The target was a DUF1573 domain-containing protein from Bacteroidota: MGKLFLILAFAFLLACNNHEKRQNISVPEKTGAWAMFEIRKEFHNFGTLHDGEIVSYPFWFKNPGEAPLKITGTDTDCGCIQLSVPEYGIAPGDSAYIEVTYNSAGDVGKVIKTITVFANIKEKKIQFHIAADVKNKWIELNN

The starting design was a 74-residue helical minibinder: NSETEAIAKAIIEAAKDIIIDFKANRDNPSKELYDALFEAFVALGEILEKVESEELRSEIKELIKIARKLLADQ

A model of the two together, with the target as the first chain:
């Protein structure tokens, strides 16, 4: 008498759990709806700079994906980096650039800075880098 | 193109050797070892834009990630 109700209730709970699990698994993957962030020049070496020099470089990229590319956030290693990013989505097949401005004031010697860009892409983010060798009077005294 | 791939493979092998040495001396790397890893990072970054083989590009990107992390931890 109670055994049949327990089996049905247990089977019903398992079905609900399986349904939610399957929905959760299938929802995160969207085929053909993603933007893509294609950047061939993921790196720029500014070379030797004198302390306080301000330099900039445009990192060109393309959206070869099937959805508009939306930059949803950025992160940099320090306040010495200023970014100018496209404010609107980049249509499929279109190109744009991110202008990276580096202020070398306060840096010493060989440095690497990383720029992180968050977007509606499968990877969720992409990184690119700049390098410089910053000379100042303190480094030159230690030559 | 085949010259570019040969140069890329040479840079990859040199970078791997430098990374191994750097990891072995991670607690107190010499200035010379730091500078070598930095130059390897720069060389990897510069050759990446010239290499078209996706296999080589993927390997270069992984080495860039490793070198960057090791340099940043200093």
């Amino acid at each position: 008498m109670g055994k049949l109700f327990l089996i049905l209730a247990f089977a019903f709970l398992l079905a609900c759990n399986n349904h939610e699990k399957r929905q959760n698994i299938s929802v995160p993957e969207k085929t053909g709806a993603w933007a893509m962030f294609e950047i061939r020049k993921e790196f720029h070496n500014f070379g030797t700079l004198h302390d306080g020099e301000i330099v900039s470089y445009p990192f060109w990229f393309k959206n070869p994906g099937e959805a508009p590319l939306k930059i949803t956030g950025t992160d940099t290693d320090c306040g010495c980096i200023q970014l100018s990013v496209p404010e609107y989505g980049i249509a499929p097949g279109d190109s744009a650039y991110i202008e990276v401005t580096y202020n070398s004031a306060g840096d010493v010697g060989k440095v690497i800075k990383t720029i992180t860009v968050f977007a509606n892409i499968k990877e969720k983010k992409i990184q690119f880098h700049i390098a410089a060798d910053v000379k100042n009077k303190w480094i030159e005294l230690n030559n | 193109n085949s010259e570019t791939e040969a140069i890329a493979k040479a840079i990859i092998e040199a970078a791997k050797d430098i990374i191994i040495d750097f990891k072995a001396n991670r607690d107190n790397p010499s200035k010379e070892l730091y500078d070598a890893l930095f130059e390897a990072f720069v060389a990897l970054g510069e050759i990446l834009e010239k290499v078209e083989s996706e296999e080589l590009r993927s390997e270069i990107k992984e080495l860039i990630k490793i070198a960057r992390k090791l340099l940043a931890d200093q």

The site lay mostly on the target's strands, which presented F43, N45, the K110 to T114 stretch, H129, A131 and A132, with a charged patch of R40, K41 and E42 to one side. The binder met it with its second and third helices. All the structures and binding effects described here were computed, and none was measured.

In the starting model, helix 2 laid D35 and F38 against target K110, and F41, V42 and E46 against target F43. Binder L48 and E49 faced the charged patch, as did R57 and K61 from helix 3. Farther along that helix, I64, R68 and L71 covered target H129, T114 and I112. Each candidate was made from the best design so far, the template, and compared with it.

The first candidate was F41N, and its predicted effect on affinity was strongly detrimental. In the template, this helix 2 phenylalanine packed against target F43, I112 and H129, whereas with asparagine the binder could not be placed with any confidence. A short polar amide was probably a poor substitute for a ring spanning that largely nonpolar surface. The template stayed as it was.

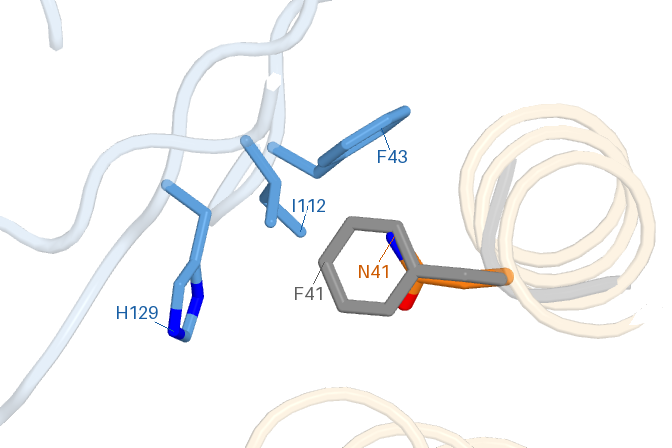
F41N beside target F43, I112 and H129, with the old side chain in gray, the new one in orange and the target's residues in blue. Each close-up shows one of several predicted models, with close polar atoms joined by dashes; the description keeps to bonds found in a majority of the models.

K61L, when placed in the template, shifted predicted binding unfavorably. The lysine, on helix 3, had formed a salt bridge with target E42, and the leucine made no lasting contact with the target. Losing the charge pair could account for this, as could leaving a greasy side chain exposed near an acidic one. The lysine was retained.

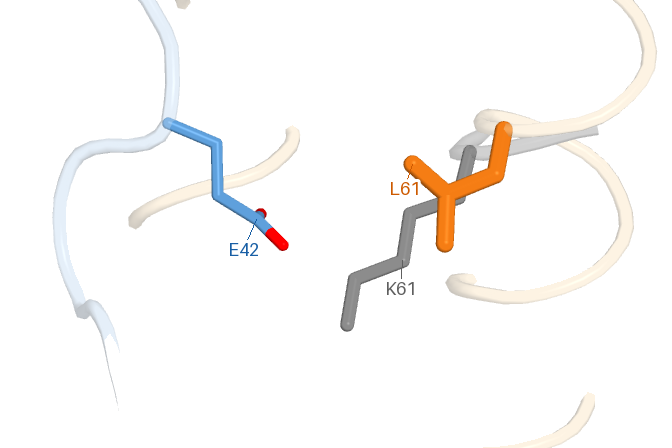
K61L shown with target E42.

The computed outcome of F38Q/E46R was a large loss of binding. Binder F38 had rested on target K110, V111, I112 and A131, and E46 on target F43, and the double mutant had no reliable docking position. I would suspect the removal of so broad an aromatic contact, but the arginine also brought positive charge toward a site already rich in it, and the two effects could not be separated. Neither mutation was kept.

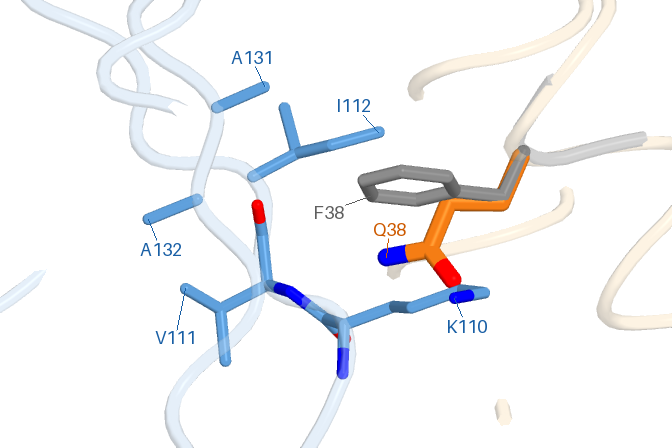
F38Q with target K110, V111, I112, A131 and A132, the variant laid onto the earlier design's pose.

For E46V, the expected effect on affinity was detrimental. The glutamate had packed on target F43, which the shorter valine only grazed, and the hydrogen bond between binder E49 and the backbone at target R40 disappeared too. Valine is more hydrophobic, but it seemed to lack the reach, and its branching is also less comfortable in a helix. E46 stayed.

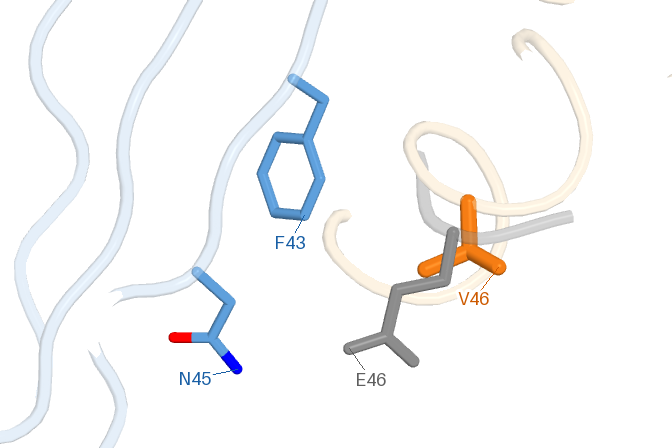
E46V next to target F43 and N45.

Putting F41H into the template left predicted binding about where it was. The histidine still packed on target F43 and I112, though no longer on H129. Binder R68 gained a salt bridge to target E42 and a hydrogen bond to H129, while binder V42 and E46 came off target F43 and L48 came off E42. Set beside the asparagine, this suggested that a flat ring mattered at position 41 and that some polarity was tolerable. With no advantage to show, the histidine was not adopted.

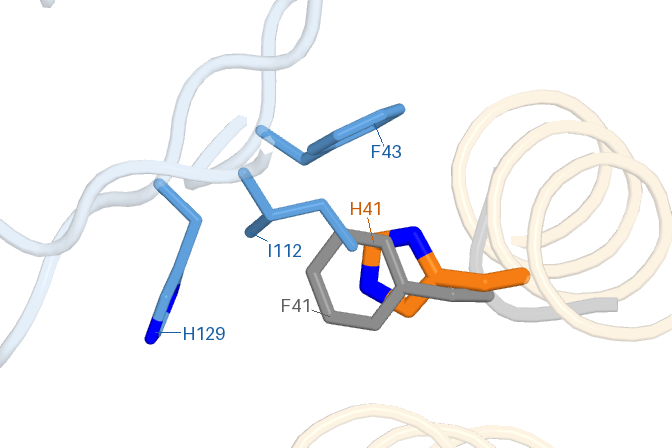
F41H among target F43, I112 and H129.

The predicted outcome of Y34R/F41Y was a gain in binding. On helix 2, Y34 had only brushed target K110, and the arginine found no regular partner. Y41 kept the ring on target F43 and I112, giving up the packing on H129, to which binder R68 now hydrogen-bonded. R68 lost its bond to target T114, binder E46 no longer packed on target F43, and the salt bridge from K61 to target E42 opened, so that bridge was evidently dispensable in this setting. The tyrosine was the mutation at the interface, but it was not tested alone, and the credit belonged to the pair. This candidate became the template.

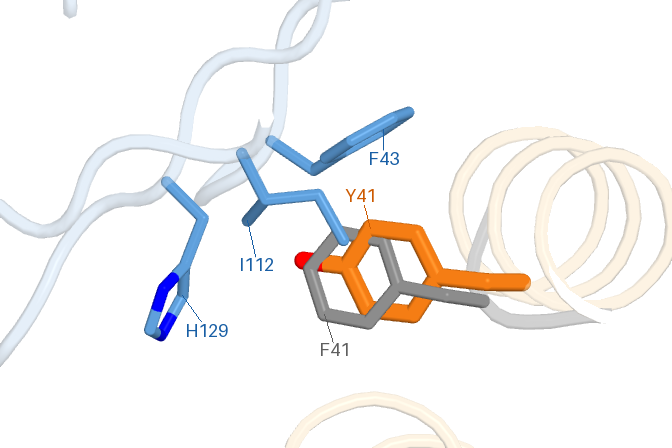
F41Y with target F43, I112 and H129.

With E49V, the modelled effect on affinity was severely detrimental. The glutamate, late in helix 2, had lain against target K41 and formed a salt bridge with it, besides making the backbone hydrogen bond to R40. With valine there was no trustworthy model of the complex. The likely reading was that this basic loop needed an acidic partner, which a small hydrocarbon could not supply. The mutation was discarded.

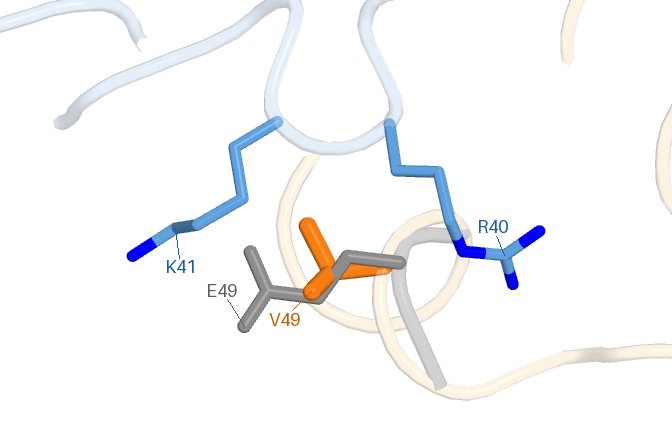
E49V near target R40 and K41.

A72L moved predicted binding in a favorable direction. The alanine, near the end of helix 3, had made no consistent contact, while the leucine just reached target I112 and T114. Binder V42 meanwhile stopped packing on target F43. A little more nonpolar cover at the edge of the I112 patch may have helped, although such light contact was a thin explanation. L72 was carried forward in the new template.

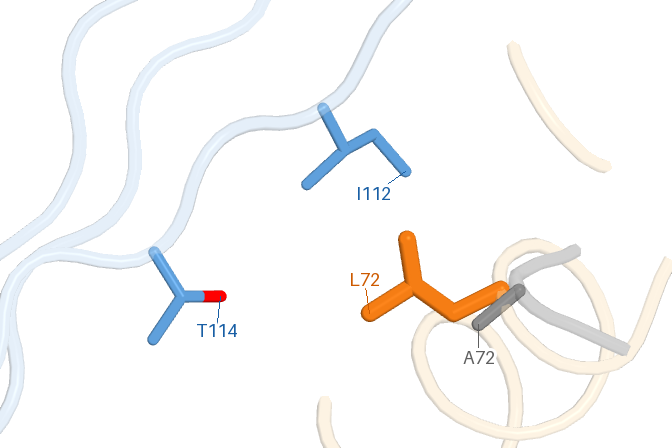
A72L alongside target I112 and T114.

The expected outcome of D35E/E39G was a loss of binding. In this template D35 both packed on target K110 and formed a salt bridge with it, and the longer glutamate did the same. One turn along helix 2, E39 had skimmed that lysine, and the glycine lost touch with it. The contacts therefore changed little. Glycine might have loosened the helix, or removed useful negative charge near K110, but its share of the loss was not isolated. The template was unchanged.

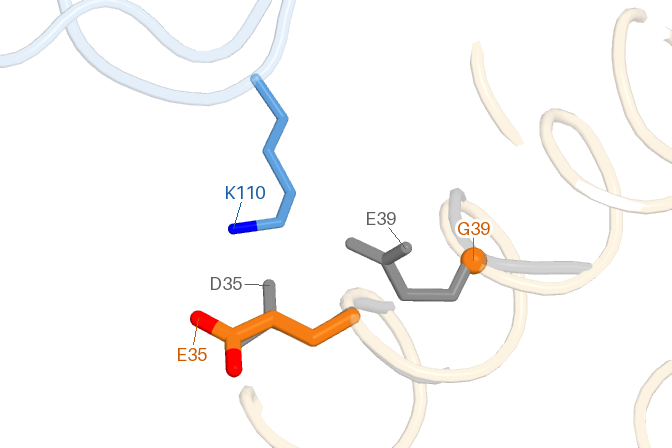
D35E/E39G around target K110.

For K61H/R68T, the computed effect on affinity was heavily detrimental. Binder K61 by now made only glancing contact with target E42, whereas the histidine packed on it and hydrogen-bonded to it, and binder L48 regained its packing there. R68, however, had lain across target I112 and H129 and hydrogen-bonded to the latter, and threonine hardly reached T114 and H129. The new contacts at E42 apparently could not make up for the missing arginine, though the histidine may have had costs of its own. Both mutations were dropped.

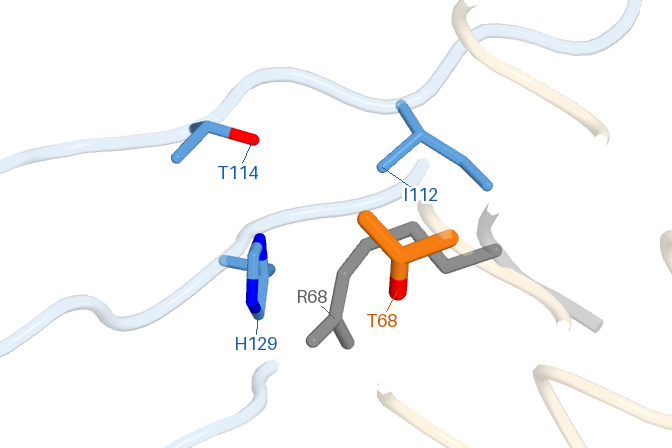
R68T with target I112, T114 and H129.

E49D/R68T, introduced into the same template, shifted predicted binding sharply for the worse. The aspartate preserved both the packing and the salt bridge with target K41. The threonine again gave up the arginine's packing and hydrogen bond, making only faint contact with target I112, T114 and H129. Two large losses sharing R68T pointed to the long arginine as an important part of the interface, although that remained an inference without the single mutant. This pair was also set aside.

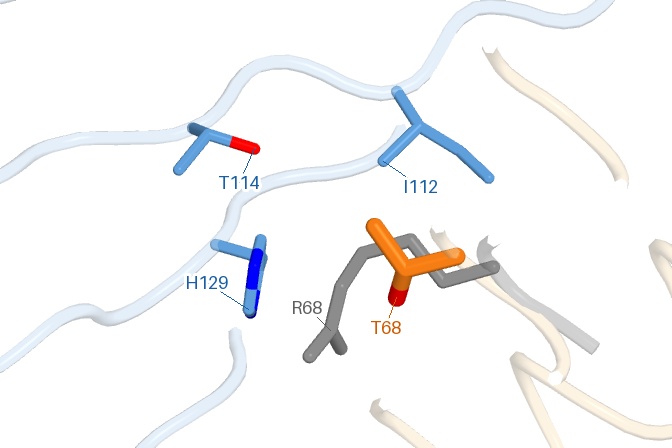
R68T facing target I112, T114 and H129.

The modelled outcome of V42A/E46D was weaker binding. Both mutations shortened side chains on helix 2. Binder V42 had packed on target N45, and alanine only grazed N45 and F43; E46 had lightly touched both, and aspartate brushed N45 alone. The binder shifted on the target, so that its R57 packed on target R40 and hydrogen-bonded to that residue's backbone, while its E39 came close to the like-charged target D133. The smaller residues may have let the helix slip into a poorer position. V42 and E46 were retained.

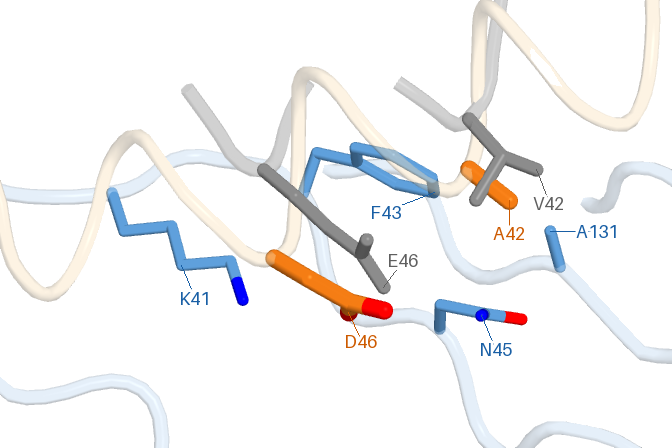
V42A/E46D with target K41, F43, N45 and A131.

The predicted effect of G45L on affinity was strongly detrimental. The binder's G45, in helix 2, had scarcely touched target F43, and leucine did pack on that ring, but the binder moved as well. Binder E39 gained a salt bridge with target K110 and R57 drew away from the like charge of target R40, while V42 lost its packing on target N45 and V51 lost a backbone hydrogen bond to R40. The leucine was probably too bulky to fit without displacing its neighbours, and it was not kept.

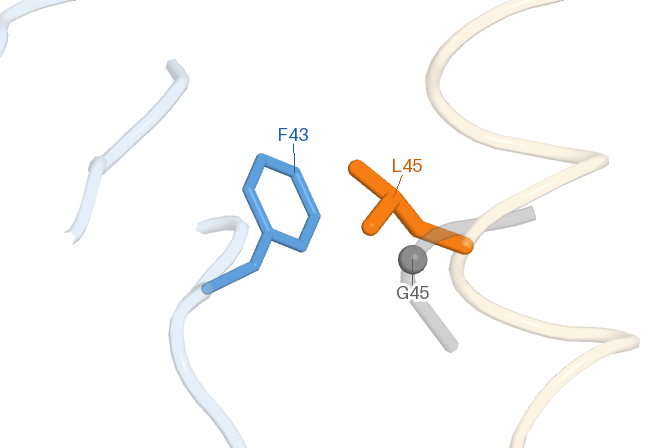
G45L against target F43.

G45N, when placed in the template, shifted predicted binding favorably. Asparagine also turned the glycine's marginal contact into packing on target F43, this time with no shift of the binder and no contacts lost elsewhere. Its smaller, planar amide could plausibly lie against the ring in a gap too tight for leucine, which would make fit more important here than hydrophobicity. This became the template.

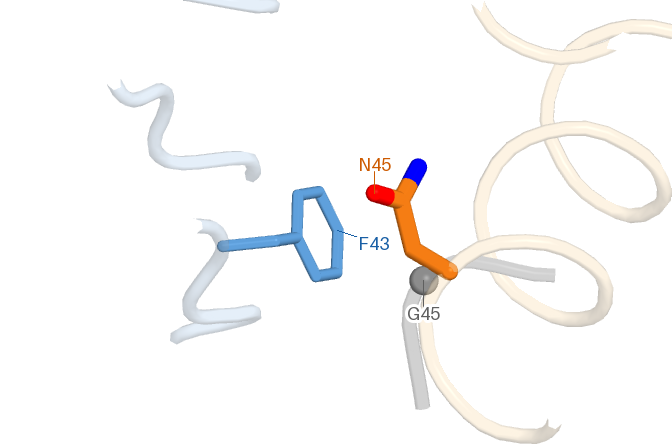
G45N against target F43.

The computed outcome of T4I was no real change in binding. Position 4 sat at the start of helix 1, and neither threonine nor isoleucine engaged the target, so the added hydrophobic surface presumably had nothing there to act on. The template kept its threonine.

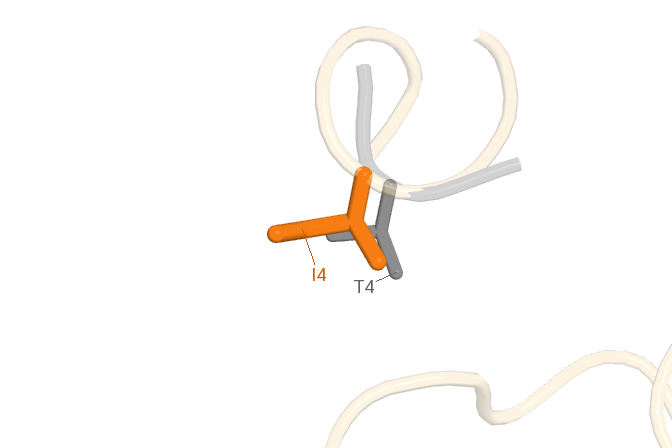
T4I, with no target residue close enough to be drawn.

For K9R/K65D, essentially no effect on affinity was expected from the model. The first mutation conserved a charge on helix 1 and the second reversed one on helix 3, but neither position held a contact with the target before or after. Even the reversal seemed to matter little in a side chain with no partner across the interface. Neither was carried forward.

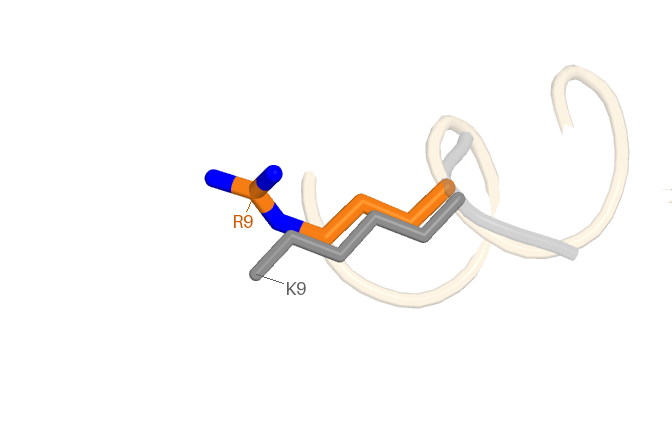
K9R, with no target residue near enough to appear.

E39D left predicted binding much as it was in the template. Where the glutamate had only skimmed target K110, the aspartate formed a salt bridge with it, and binder F38 picked up packing on target V111. The extra contacts brought no evident benefit, perhaps because an exposed ion pair gains little over its solvated state and binder D35 already lay against that lysine. E39 was retained.

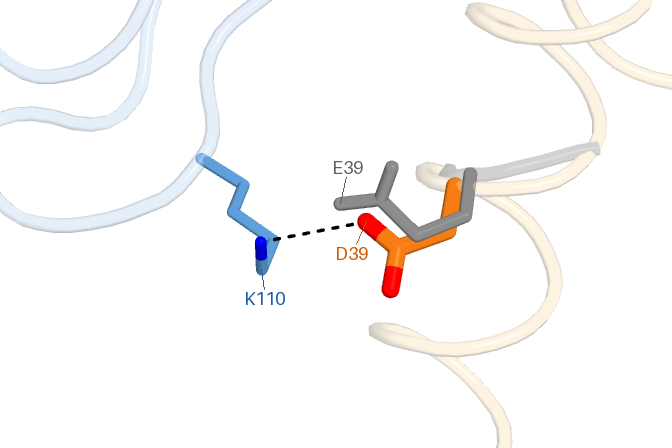
E39D beside target K110.

The best design overall therefore carried Y34R/F41Y/G45N/A72L. It was predicted to bind far better than the starting design, with a confidently modelled interface, and its sequence was: NSETEAIAKAIIEAAKDIIIDFKANRDNPSKELRDALFEAYVALNEILEKVESEELRSEIKELIKIARKLLLDQ

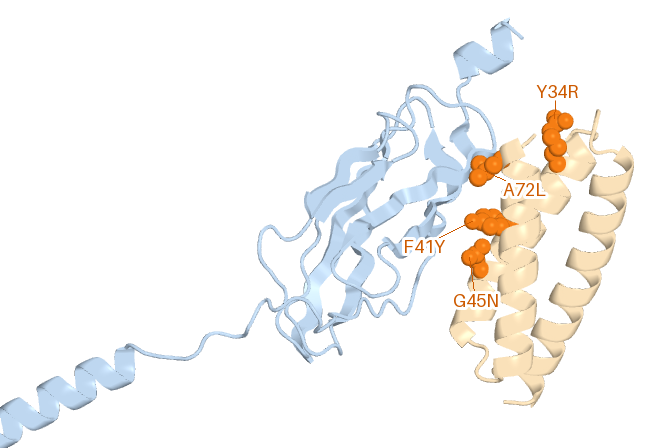
The whole final complex, with the target in pale blue, the binder in pale orange and the side chains that differ from the start as orange spheres.

Taken together, the predictions favored a binder that covered target F43 and I112 with rings and secured the edges with polar side chains. Binder position 41 needed an aromatic residue, tyrosine in the best design, and F38 spread over target K110, I112 and A131. Position 45 did best with a compact asparagine against target F43, next to binder V42 on target N45. An acid at binder position 49 paired with target K41, and D35 lay against target K110. On helix 3, the models favored the long R68 reaching across target I112 to hydrogen-bond with H129, supported by L71 on I112 and a leucine at 72 on the rim.

The predictions argued against a small amide at binder position 41, leucine at 45 or 61, and valine at 46 or 49. Less directly, since these came in pairs, they disfavored shortening R68 or V42, replacing F38 with a polar residue, and putting glycine at 39. Mutations away from the interface made no appreciable difference, and added contacts were a poor guide on their own, most of all when they came with a shift of the whole binder.